# Mutating a minibinder against a DUF2267 protein

Target, a DUF2267 domain-containing protein from Micrococcales: MQFDQFVDLVAKRANVPPSRAQTLTYDTLRTLAERISGGEARDLAAQLPAELKPMLSELVEENAEDFDVDEFVRRLAERAGVNEEAAREAARAVMVTLREAVSPGEWDEITSQLSADYNELVGPAAT

Starting minibinder, 89 residues: MAKKVKEKVKKVKNEKLTDKEAFKLGAEIGRELAEEVESEEELEELVEIAEEAGEELLKRGIFTAGSIPRFAFGVYVIVKLRLEKKRKQ

A model of the two together, with the target as the first chain:
Amino acid sequence: MQFDQFVDLVAKRANVPPSRAQTLTYDTLRTLAERISGGEARDLAAQLPAELKPMLSELVEENAEDFDVDEFVRRLAERAGVNEEAAREAARAVMVTLREAVSPGEWDEITSQLSADYNELVGPAAT
Amino acid sequence: MAKKVKEKVKKVKNEKLTDKEAFKLGAEIGRELAEEVESEEELEELVEIAEEAGEELLKRGIFTAGSIPRFAFGVYVIVKLRLEKKRKQ
């Protein structure tokens, strides 16, 4: 999946202009990079277009932080300057698009590091 | 910061770049300048400088109009990442 296609899908799914989708994608992937191991973040980055790789691979922390979906959303909301409802919507849009951008095996690796409360963002009902 | 961005942009070959290459050029400049940026305000100034430098590359036929925001985004992303890392304790 190319960068422009990724951003267009996020924009449609989050109902925002493409410029806003770019920054929301940055913010969500940065928050995800804090939640997953450095090794997994690098593996994920390898399957993404060049414009999305730095959020996951540049200056990556080795140790994953262990926080639940509510803290994920709070961090995203603060980072993006939006309320938590908007952050949840943005996170779902980015995560659905990410699922489509990566191999099923890579998606399984990412979700295996997430606790069950993350199903609101990554589960079948996240649409 | 403006002087270093101008020096780097002057050295760019007069060959048309894709939007992806414009992003990579921005990211490269961001890596070189990240240590000089200590605040969100300085990051905003750098992005404005990058946009102005991108207009010069457009005039030289190196960028298309879509390359300017892609170039500025490359600078923004790299510098923002390193600024965020500096603030972590």

The site on the target is mostly helical, with F3, Y26, P54, M55 and L59 offering nonpolar surface among charged residues such as D4, R30, E51, E58 and R79. The binder lays helix 4 across it, while F23 and R31 reach in from helix 2. All structures and binding changes here are computed and scored, not measured in the lab.

Mutations are always in the binder. Each variant is compared with the baseline, the best design so far.

## F23H, R70K and V77Q

Predicted affinity falls with F23H, R70K and V77Q, and the complex cannot be placed reliably. In the baseline, F23 and V77 both touch target P54, while R70 pairs with target D4 and E51. Polar replacements may suit the proline poorly, but the three effects cannot be separated.

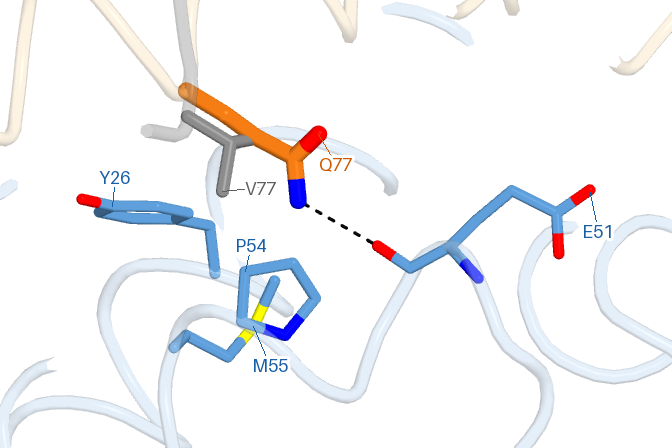
V77Q near target Y26, E51, P54 and M55, with the old side chain gray, the new one orange and target residues blue. These views use one predicted model apiece and draw its polar contacts as dashes; only those that persist from model to model count as bonds in the text.

## F23R, L81M and E84I

The variant with F23R, L81M and E84I scores below the baseline, and its binding geometry is uncertain. L81 originally nestles among target Y26, R30, P54, M55 and E58. Isoleucine cannot keep E84's salt bridges to target R30 and R79, one of several possible causes.

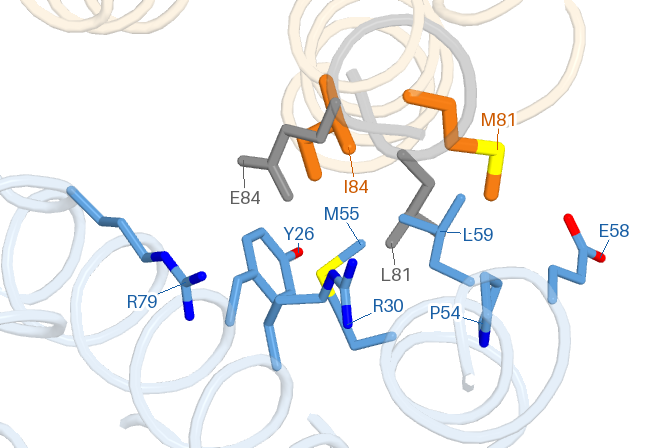
L81M and E84I near target Y26, R30, P54 and R79.

## R70L, V77N and K88H

Combining R70L, V77N and K88H reduces predicted binding. No dependable complex emerges. The mutations remove two basic residues that paired with target acids and put an amide where valine met target Y26 and P54; any could contribute.

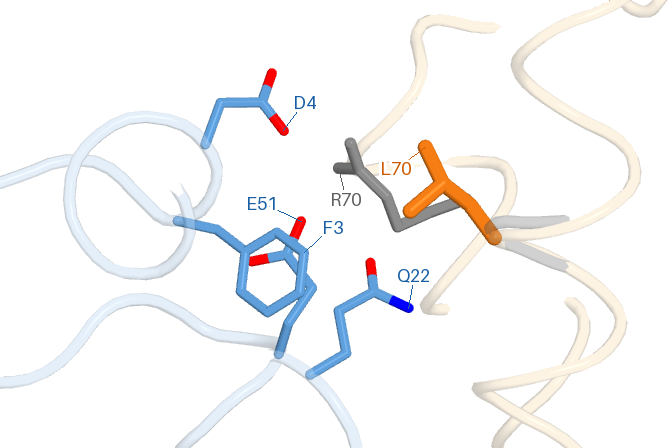
R70L overlaid on the baseline's pose, near target F3, D4, Q22 and E51.

## F73T

F73T is predicted to bind more weakly, with an uncertain orientation. Phenylalanine rests against target F3, and small, polar threonine probably cannot replace that ring-to-ring contact.

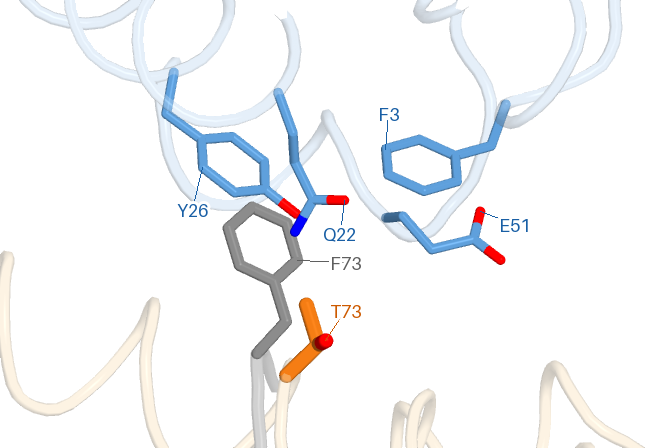
F73T near target F3, Q22, Y26 and E51.

## E84R

E84R is inferior by the score and yields no trustworthy arrangement. Glutamate bridges target R30 and R79, so an arginine here presumably turns attraction into repulsion.

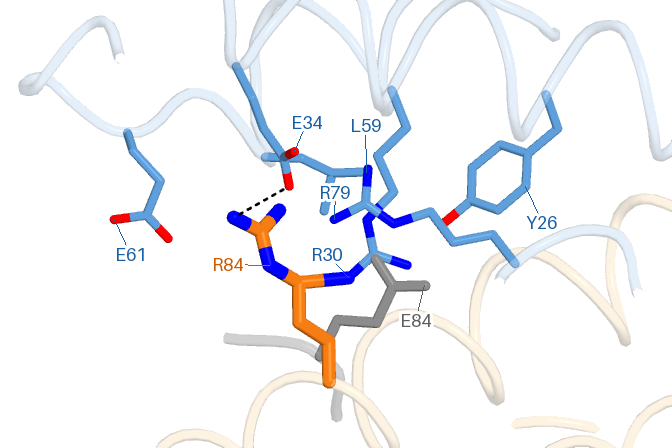
E84R near target Y26, R30 and R79.

## K88Y

With K88Y, predicted binding is essentially unchanged. Tyrosine gives up lysine's salt bridges to target E34 and E65 and finds no lasting partner, while binder F73 gains contact with target E51. These peripheral bridges appear dispensable, and the starting design remains the baseline.

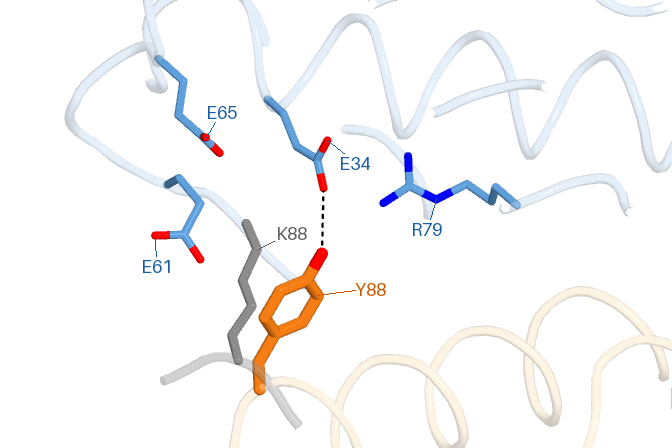
K88Y near target E34, E61, E65 and R79.

## K20E

Predicted affinity rises sharply with K20E, which becomes the baseline. Lysine on helix 2 only grazes target A50 and E51, whereas glutamate settles against A50. This small change does not explain so large a gain, particularly with another acid nearby.

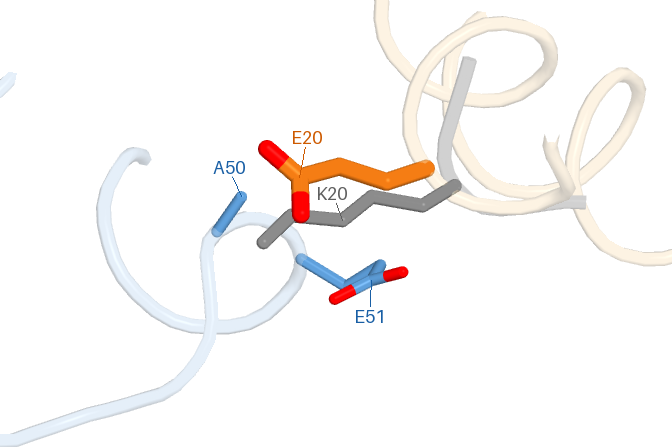
K20E beside target A50 and E51.

## E84D

E84D scores below the new baseline. Aspartate keeps the charge but loses both bridges to target R30 and R79, merely brushing Y26. Binder L81 also loses contact with target M55, E58 and L59, although new contacts form elsewhere. Being one methylene shorter, aspartate probably lacks the necessary reach.

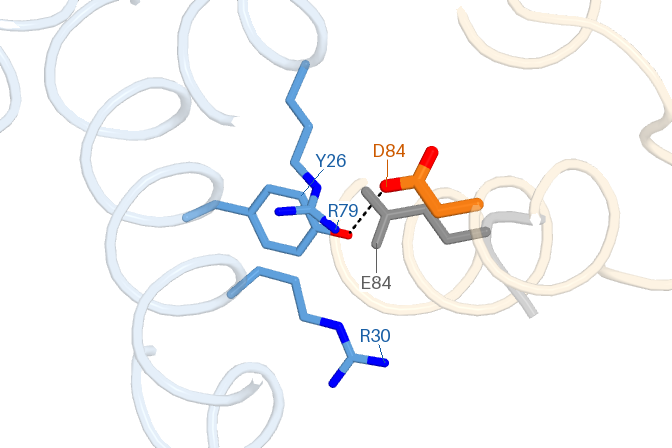
E84D near target Y26, R30 and R79.

## Y76W

Y76W is predicted to bind far more tightly and is carried forward with K20E. Tyrosine on helix 4 touches target T23, while tryptophan covers both T23 and Y26. Binder E84 now also contacts and hydrogen-bonds to Y26. The broader indole ring plausibly fills this surface better.

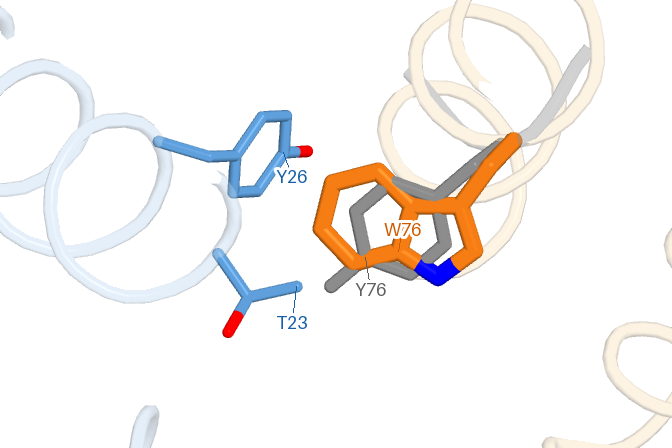
Y76W beside target T23 and Y26.

## I29F

I29F leaves predicted affinity about level and is set aside. Neither side chain at this helix 2 position keeps contact with the target.

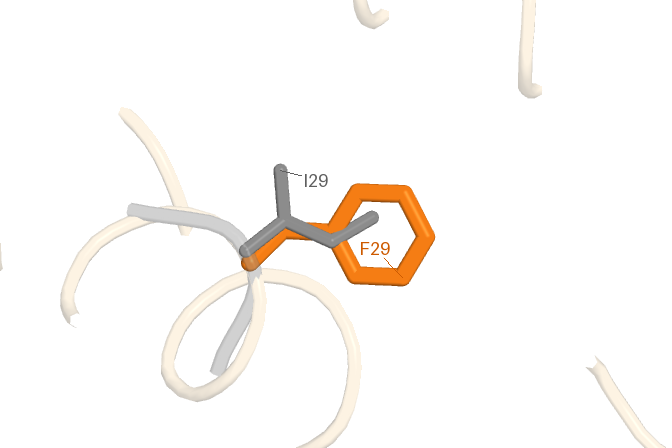
I29F, with no target residue close enough to show.

## F23Y, R70Q and E84K

Predicted binding is greatly reduced by F23Y, R70Q and E84K, and the pose becomes uncertain. F23Y adds a hydroxyl to the ring lying against target A50, E51 and P54. R70Q removes the charge facing target D4 and E51, and E84K reverses the one facing R30 and R79. The reversal echoes E84R, but its share is unknown.

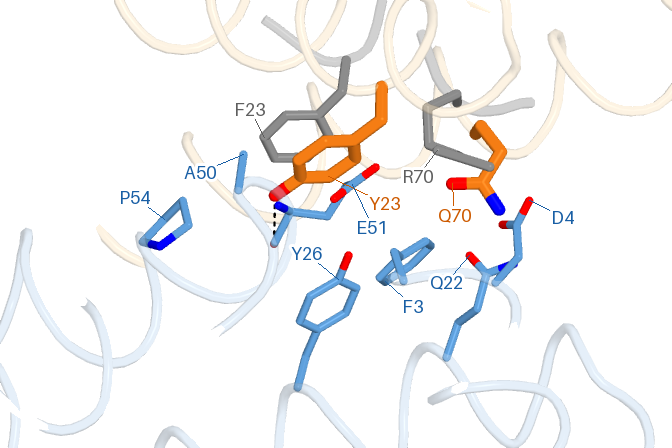
R70Q and F23Y near target F3, D4, E51 and P54.

## L58K

L58K scores about the same as the baseline and is not kept. Binder position 58 lies on helix 3, where neither leucine nor lysine engages the target consistently.

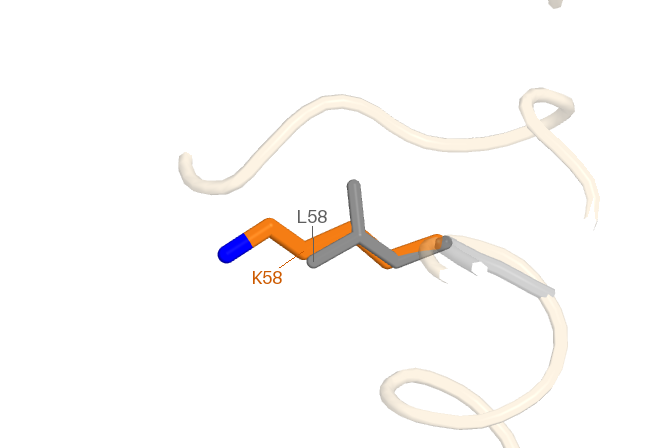
L58K, with no target residue in range.

## D19R, I29F and L58K

Together, D19R, I29F and L58K are superior by the score, and all three enter the baseline. On helix 2, D19 sits near the like charge of target D4; arginine forms a salt bridge with it instead. Binder F73 gains target M55, while V77 loses P54.

I29F and L58K still make no lasting target contact, and each was neutral alone. The charge reversal is therefore the likely source of the gain, though it is never tested by itself.

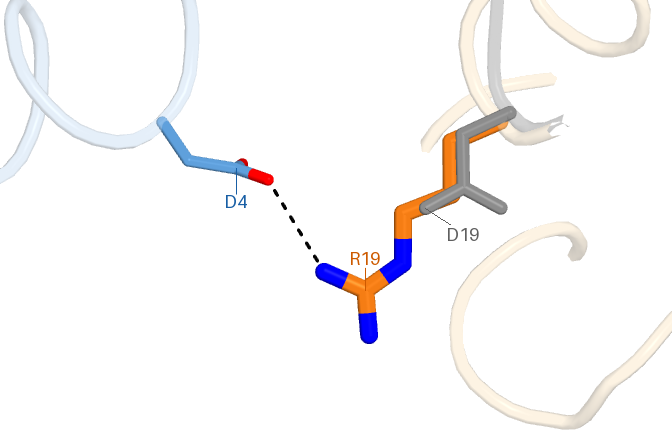
D19R beside target D4.

## F73Y

Predicted affinity falls steeply with F73Y. Phenylalanine touches target F3, Q22 and M55, but tyrosine keeps only the first two. Binder V77 also trades target M55 for P54, and L81 loses L59. Taken with F73T, this suggests the position needs a large, wholly nonpolar ring.

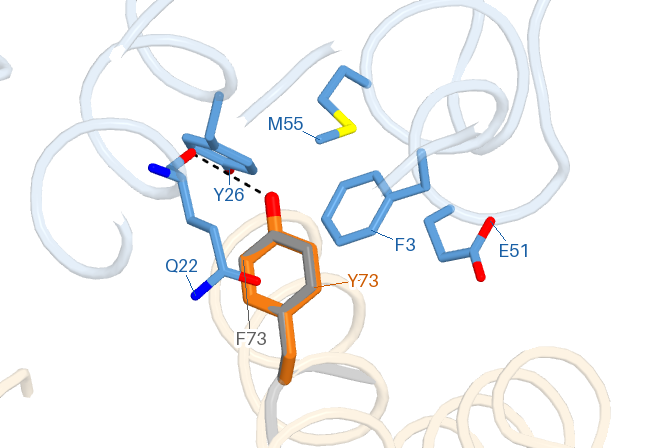
F73Y near target F3, Q22, Y26 and M55.

## W76Y

The reversion W76Y scores far below the baseline. Position 76 keeps target T23 but loses Y26, and binder F73 loses target M55. Contacts gained by V77, L81 and K88 evidently do not compensate, so tryptophan's advantage holds in this background too.

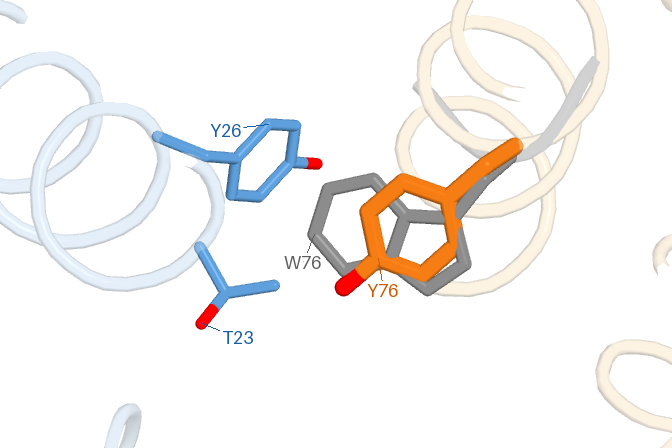
W76Y beside target T23 and Y26.

## R70F, A72L and F73A

A variant carrying R70F, A72L and F73A is predicted to bind much more weakly, without a reliable docking position. It removes R70's capacity for salt bridges and the ring that met target F3, Q22 and M55, while enlarging a residue that had no regular target contact. Both losses are plausible causes, but neither is isolated.

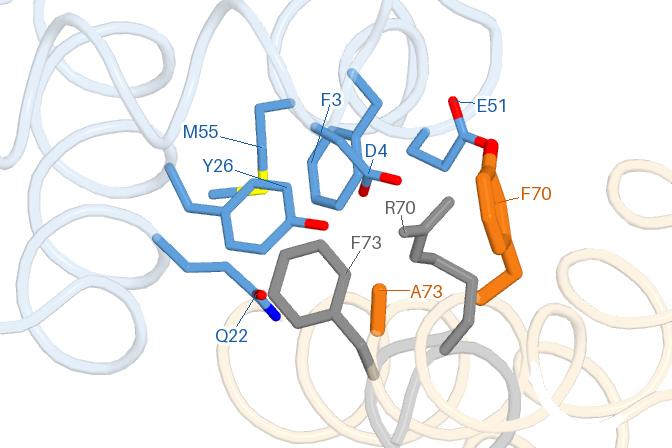
R70F and F73A near target F3, D4, E51 and M55.

## W76F

W76F reduces predicted binding. Phenylalanine still reaches target T23 and Y26, so touching both is not sufficient. Elsewhere, binder F23 loses target A50 and I78 loses P54 and E58, despite new salt bridges from K80 and K88. Since tyrosine also trails tryptophan, ring size probably matters.

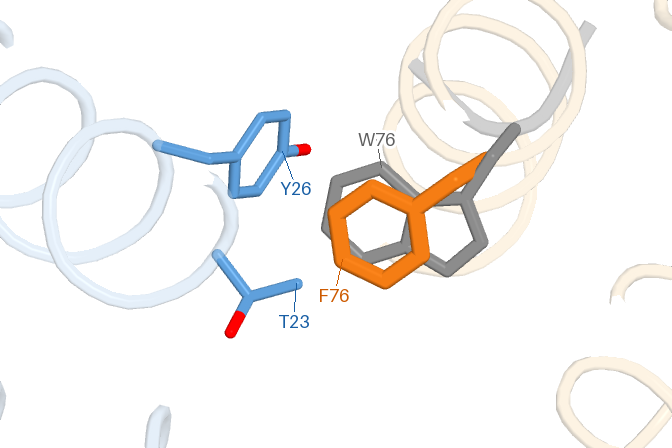
W76F beside target T23 and Y26.

## K85R

Predicted binding barely moves with K85R, and lysine is retained. Both long, basic side chains lie against target L59. A new bridge from binder K88 to target E61 brings no evident benefit.

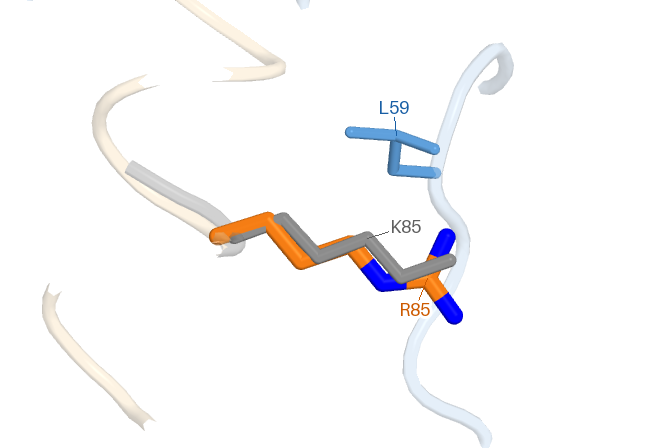
K85R beside target L59.

## E20G, R70L and I78V

The combination of E20G, R70L and I78V is far inferior by the score. Glycine loses target A50 and only skims E51. Leucine keeps target F3 but forfeits the bridges to D4 and E51, and the shorter valine no longer reaches P54 or E58. Binder F23 and R31 lose contacts too, so the damage cannot be assigned to one mutation.

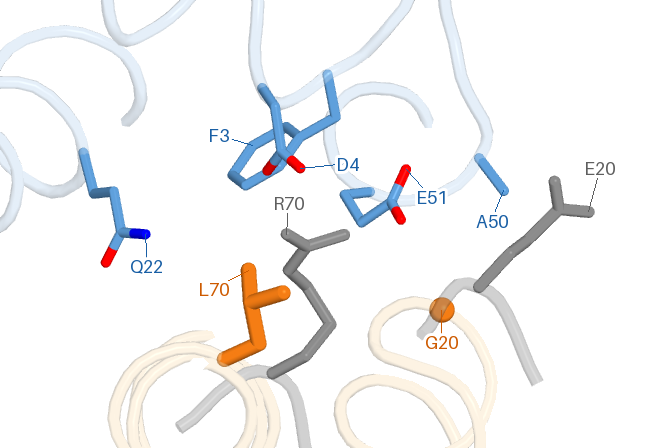
R70L and E20G near target F3, D4, A50 and E51.

## The resulting design

The best design carries D19R, K20E, I29F, L58K and Y76W. It scores far above the start, and its interface is modelled with confidence.

Final sequence: MAKKVKEKVKKVKNEKLTREEAFKLGAEFGRELAEEVESEEELEELVEIAEEAGEELKKRGIFTAGSIPRFAFGVWVIVKLRLEKKRKQ

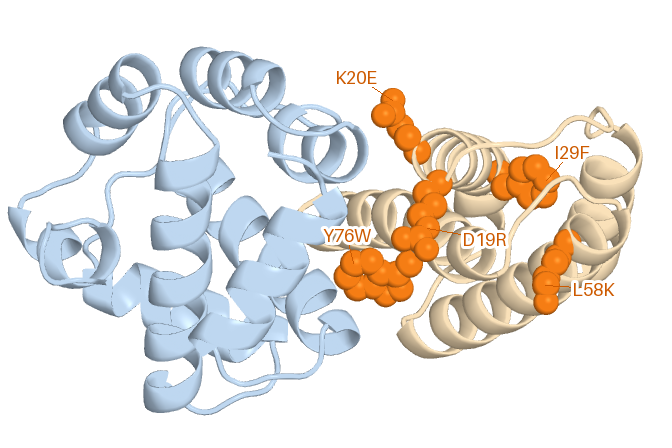
The final complex, with the target pale blue, the binder pale orange and mutated side chains as orange spheres.

## What the predictions favor

The predictions favor a nonpolar face on helix 4, with phenylalanine at 73 against target F3 and M55 and tryptophan at 76 across T23 and Y26. Smaller or hydroxyl-bearing replacements score lower at both positions. Binder F23, V77, I78 and L81 complete the packing, though they were changed only in combinations.

Around this face, matching charges with enough reach are favored: glutamate at 84 for target R30 and R79, and probably arginine at 19 for D4. Shortening or reversing the charge at 84 is best avoided. Binder R70 also seems worth keeping for target D4 and E51, since every combination replacing it scores lower. Glutamate at 20 is strongly preferred to lysine, for reasons the contacts leave unclear. Binder positions 29, 58, 85 and 88 tolerate the single substitutions tried with little predicted effect.